Designing a minibinder for a DUF4258 protein

The binder covers a surface of strands and neighboring loops, part hydrophobic and part polar, on a DUF4258 domain-containing protein from Pseudonocardiaceae. It is 93 residues long and meets this surface with helices 1 and 3.

Target sequence: MYSVVTDSEVVSQLKALPADALRSYDDAVLVLELAPWNGRSYNDEKPDCSMRELVFDNGFGTITYLILEDQREVHVLVVQWLG

Starting binder: SIKEEIKDLAPMVYDRVKSTKEYLKENGADKYDPDISKKLREAESLLEEYKEEDEEEEKKKKPSISDYIRPFKILPKINVLLQQILREVERNQ

All structures and outcomes here are computed, not measured, with each effect resting on a score for the predicted interface. Every trial changes one binder residue in the incumbent, the best design so far, and is compared with it.

Trial 1. Ser45, in helix 2, has no lasting contact with the target. What does S45G do?

Prediction: The design scores about the same. Gly45 also makes no steady contact, and any added helix flexibility does not register.

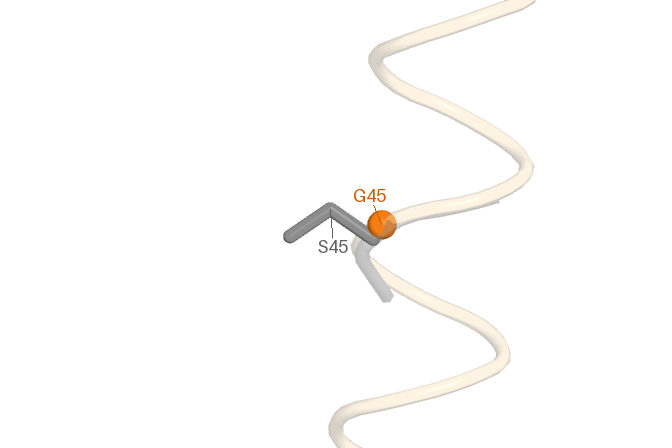
S45G, with no target residue near enough to draw; close-ups show old side chains in gray, new ones in orange and target residues in blue. Each close-up shows one of several predicted models, with close polar atoms joined by dashes; a bond that most other predictions lack is treated as absent in the text.

Trial 2. Gln83, in helix 3, hydrogen-bonds to target Gln80. How does Q83K fare?

Prediction: Predicted affinity is essentially unchanged. Lys83 only grazes Gln80, but binder Met12 and Arg87 gain contacts with target Asn43 and Leu82, perhaps offsetting the lost bond.

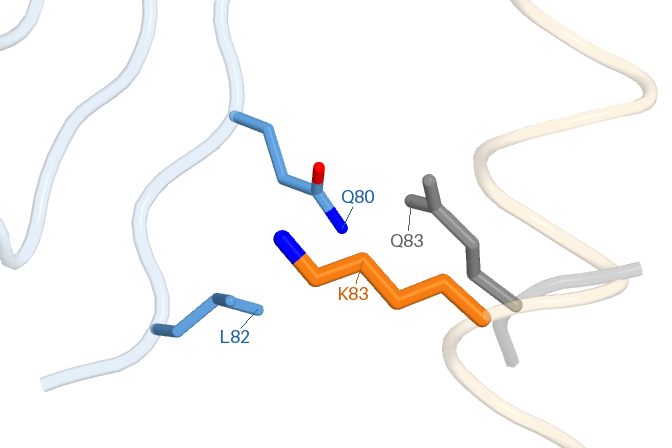
Q83K beside target Gln80 and Leu82.

Trial 3. Asn79, in helix 3, hydrogen-bonds to target Tyr42. What follows from N79Y?

Prediction: The change is computed to be strongly unfavorable. No reliable pose emerges, so the idea that the ring is too bulky remains a guess.

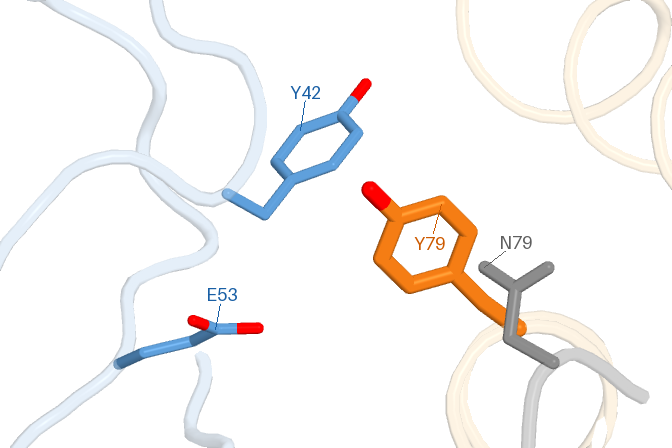
N79Y with target Tyr42 and Glu53.

Trial 4. What about N79L, at the same partner of target Tyr42?

Prediction: Predicted affinity is lower. Leu79 makes no steady contact and, despite gains elsewhere, binder Pro76 and Ile69 lose target Tyr42 and His75. Leucine is close to asparagine in size, so the polar amide probably matters.

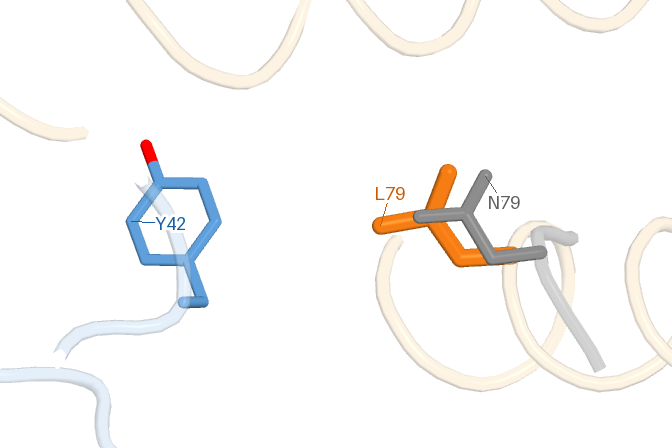
N79L next to target Tyr42.

Trial 5. Leu9, in helix 1, rests against target Tyr42. What is the effect of L9F?

Prediction: The score holds level. Phe9 keeps Tyr42 and adds target Met51, while binder Pro76 loses both, suggesting that packing is merely redistributed.

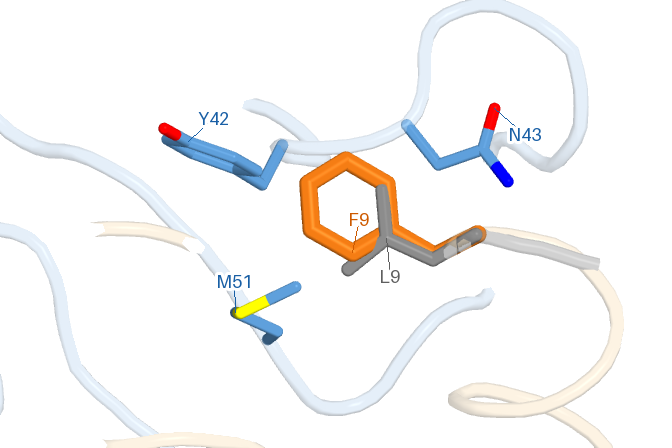
L9F among target Tyr42, Asn43 and Met51.

Trial 6. Glu44, in helix 2, has no steady target partner. Does E44K matter?

Prediction: The charge reversal is computed to be neutral. Lys44 finds no partner either, and the contacts gained by binder Met12 and Arg87, as in trial 2, bring no clear benefit.

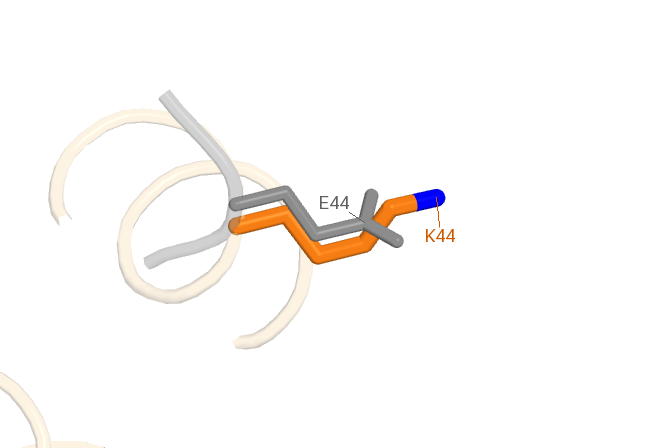
E44K, with no target residue close enough to show.

Trial 7. Lys73, in helix 3, forms a salt bridge with target Asp7. What happens with K73E?

Prediction: Predicted affinity stays much the same. Glu73 puts a negative charge near Asp7, which should repel it; the contacts do not explain the tolerance.

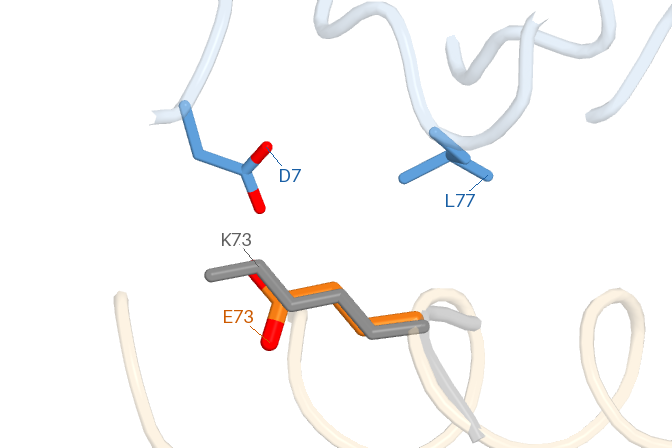
K73E near target Asp7 and Leu77.

Trial 8. How does L9S compare with the leucine that lies against target Tyr42?

Prediction: The two are comparable by the score. Ser9 still touches Tyr42, and among several shifts binder Ile2 gains target Ser50 and Leu66. A large hydrophobic side chain seems unnecessary here.

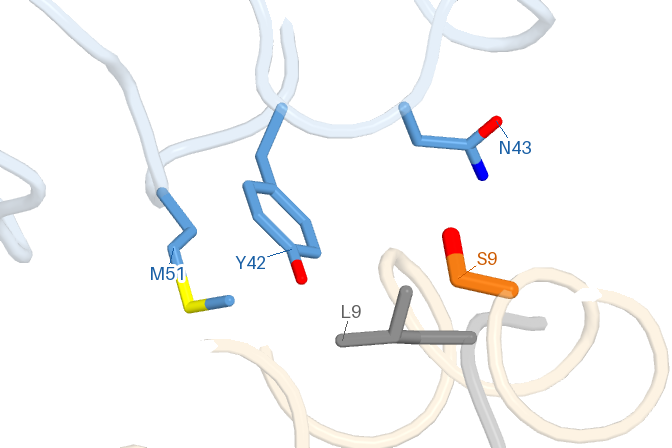
L9S with target Tyr42, Asn43 and Met51.

Trial 9. Glu5, in helix 1, lies against target Cys49 and Ser50, and hydrogen-bonds to Ser50 and the backbone of Ser50 and Met51. What does E5Y do?

Prediction: Predicted affinity is far lower. Tyr5 contacts target Asp48, Cys49 and Ser50 and bonds to the Asp48 backbone, but the original hydrogen bonds are gone. A carboxylate can accept bonds from adjacent backbone NH groups, an arrangement tyrosine probably cannot copy.

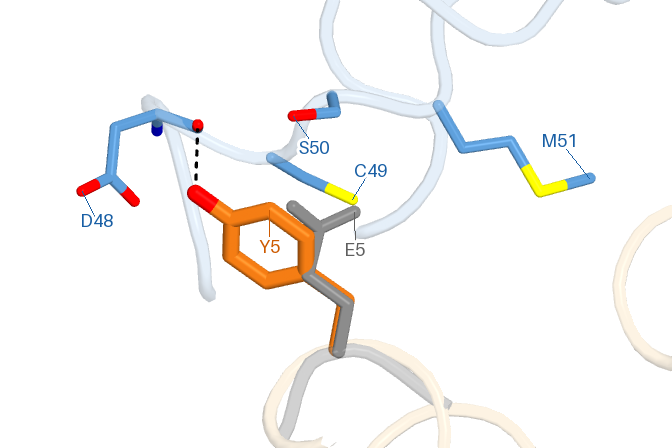
E5Y beside target Asp48, Cys49, Ser50 and Met51.

Trial 10. Returning to Leu9 and its contact with target Tyr42, how does L9W fare?

Prediction: It is inferior by the score. Trp9 contacts target Met51 but, unlike phenylalanine and serine, leaves Tyr42, and binder Pro76 loses Tyr42 too. The larger ring may not fit beside that tyrosine.

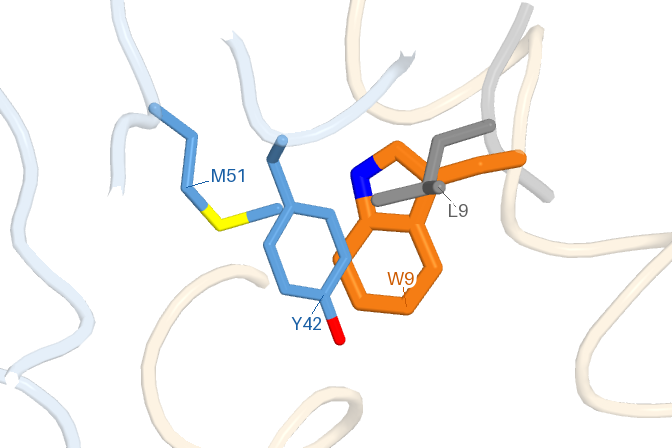
L9W with target Tyr42 and Met51.

Trial 11. What does E5R do at the glutamate bonded to target Ser50 and Met51?

Prediction: The change is computed to be unfavorable. The pose shifts, and Arg5 lies against target Trp37 without the old hydrogen bonds. Arginine's side chain is a donor, so this again suggests that the loop needs an acceptor.

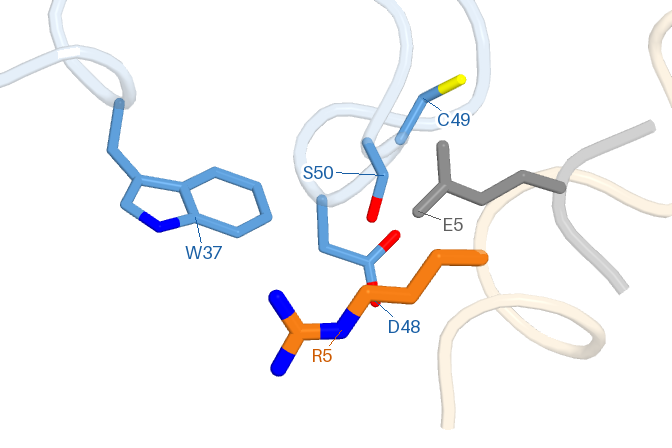
E5R with target Trp37, Asp48, Cys49 and Ser50, the old binder overlaid on the new pose.

Trial 12. Gln84, in helix 3, makes no steady contact with the target. What follows from Q84L?

Prediction: Predicted affinity is higher, and this design becomes the incumbent. Leu84 only brushes target Gln80 and Leu82, but binder Lys73, Pro76 and Arg87 gain packing against target Leu77, Val78 and Leu82, respectively. Leucine favors helices and may help seat helix 3, making the benefit largely indirect.

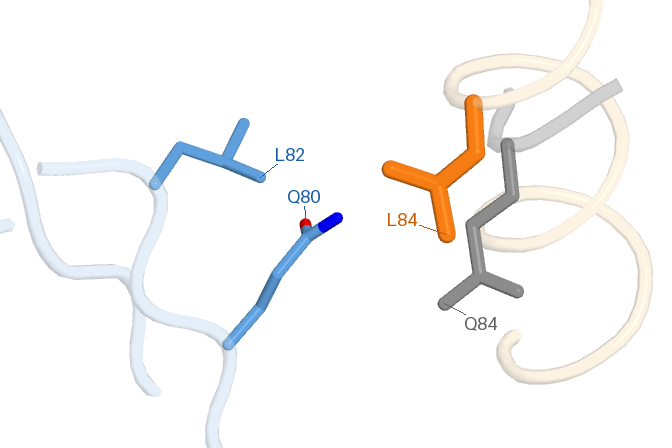
Q84L near target Gln80 and Leu82.

Trial 13. Asp8, in helix 1, forms a salt bridge with target Lys46. What is the effect of D8M?

Prediction: The design is level with the incumbent by the score. Met8 lies along Lys46, so packing against the lysine's carbon chain may stand in for the charge pair.

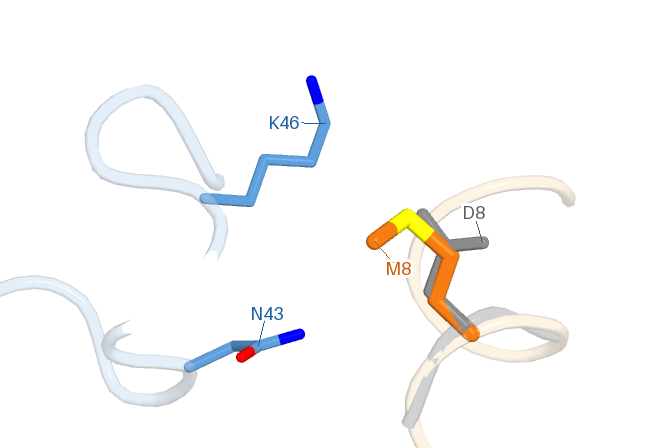
D8M with target Asn43 and Lys46.

Trial 14. Ile69, in helix 3, nestles against target Leu68 and His75. How does I69T fare?

Prediction: This change is computed to be very unfavorable. Thr69 touches target Leu66 instead, while binder Phe72 and Pro76 lose target Leu77 and Val78. A smaller, more polar side chain probably fills this largely hydrophobic patch poorly.

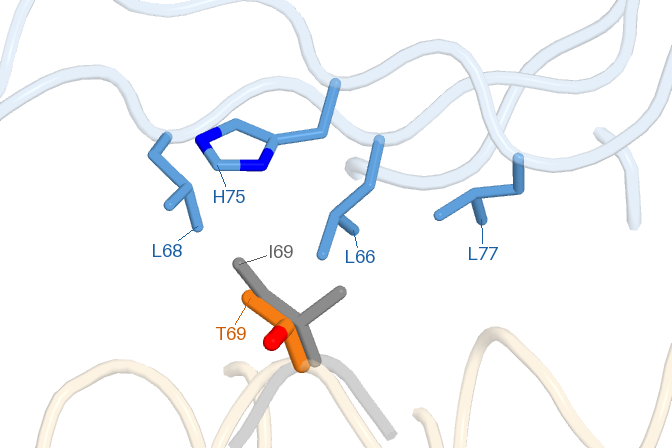
I69T among target Leu66, Leu68, His75 and Leu77.

Trial 15. And I69F, at the same contact with target Leu68 and His75?

Prediction: Predicted affinity is lower. Phe69 keeps both partners and adds target Leu66, but binder Phe72 loses target Met51 and Leu77, and binder Ile65 loses target Gln71. The ring may displace its neighbors, so shape seems to count alongside hydrophobicity.

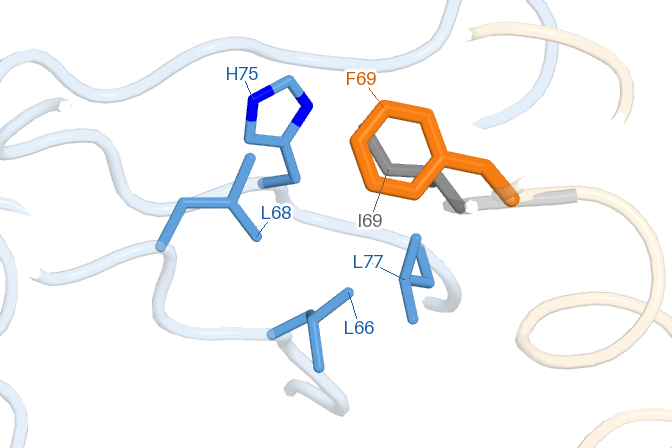
I69F among target Leu66, Leu68, His75 and Leu77.

Trial 16. Arg87, in helix 3, leans on target Leu82. What happens with R87V?

Prediction: The score shows no clear difference. Val87 has no lasting target contact, which suggests that this packing contributes little.

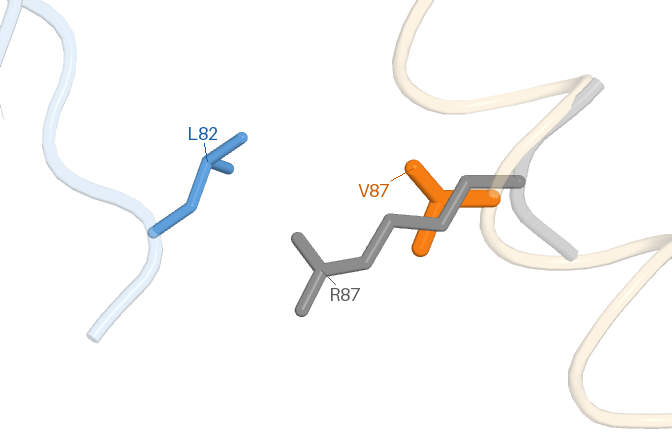
R87V beside target Leu82.

Trial 17. Phe72, in helix 3, sits against target Met51, Leu66 and Leu77. What does F72A do?

Prediction: The design is superior by the score and becomes the incumbent, retaining Q84L. Ala72 hardly reaches those residues, but binder Ile2, Leu9 and Ile65 gain target Leu66, Met51 and Leu68, respectively. Binder Ile69 loses target Leu68, and binder Pro76 loses target Val78. Removing the ring may let both helices settle into a better fit.

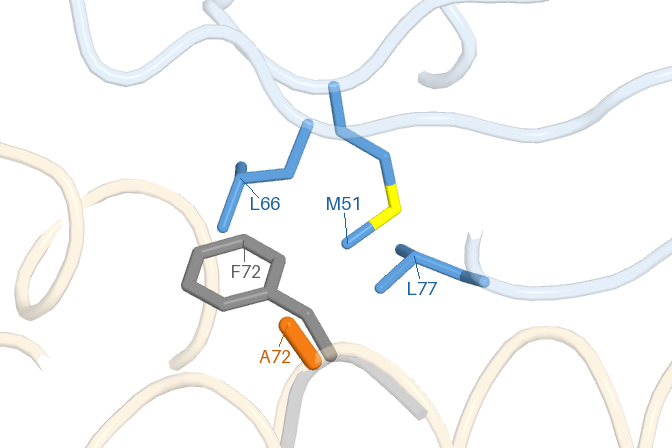
F72A facing target Met51, Leu66 and Leu77.

Trial 18. Arg70, in helix 3, makes only glancing contact with target Glu9. How does R70L fare?

Prediction: It is inferior by the score. Leu70 has no steady partner, binder Lys73 loses its packing and salt bridge with Glu9, and binder Met12 loses target Asn43. Arginine may help by keeping positive charge near this acidic patch.

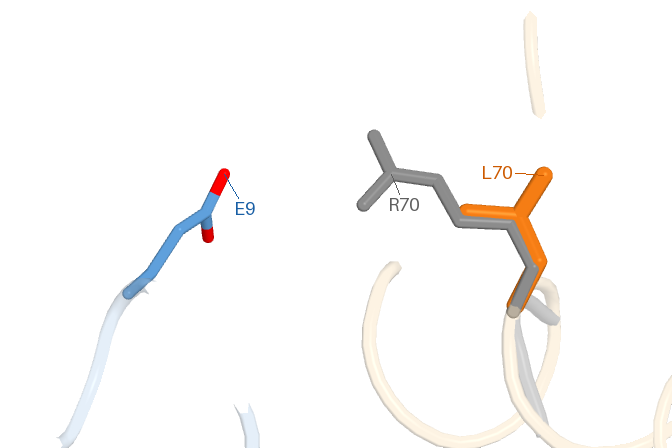
R70L near target Glu9.

The best design overall carries Q84L and F72A. Its predicted affinity is far higher than that of the start, and its interface is modelled with confidence.

Final binder: SIKEEIKDLAPMVYDRVKSTKEYLKENGADKYDPDISKKLREAESLLEEYKEEDEEEEKKKKPSISDYIRPAKILPKINVLLQLILREVERNQ

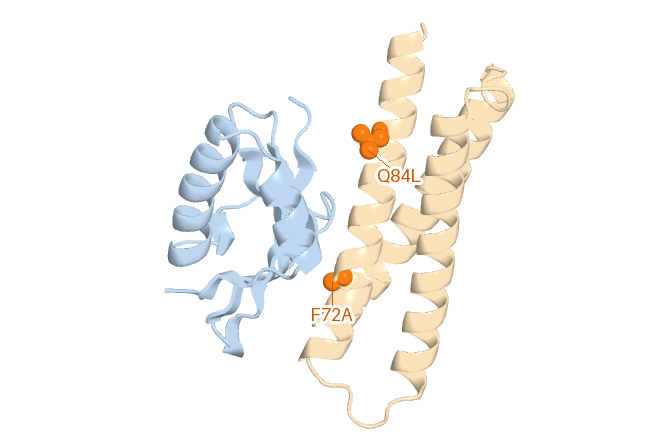
The whole final complex, with the target pale blue, the binder pale orange and side chains that differ from the start as orange spheres.

The predictions favor a binder with hydrogen-bond acceptor Glu5 at target Ser50 and Met51, a small polar Asn79 at target Tyr42, and a medium-sized hydrophobic Ile69 at target His75. They also favor a small side chain at binder position 72, leucine at 84, and Arg70 near target Glu9. Binder Pro76, Lys77 and Val80 contact the target too, but are untested.

Binder positions 8, 44, 45, 73, 83 and 87 tolerate the changes tried, although those trials precede F72A, and position 9 accepts serine through phenylalanine in size. The predictions argue against tyrosine or arginine at 5, tryptophan at 9, threonine or phenylalanine at 69, leucine at 70, and tyrosine or leucine at 79. On this surface, well-placed polar groups and a good fit appear to count for more than bulk.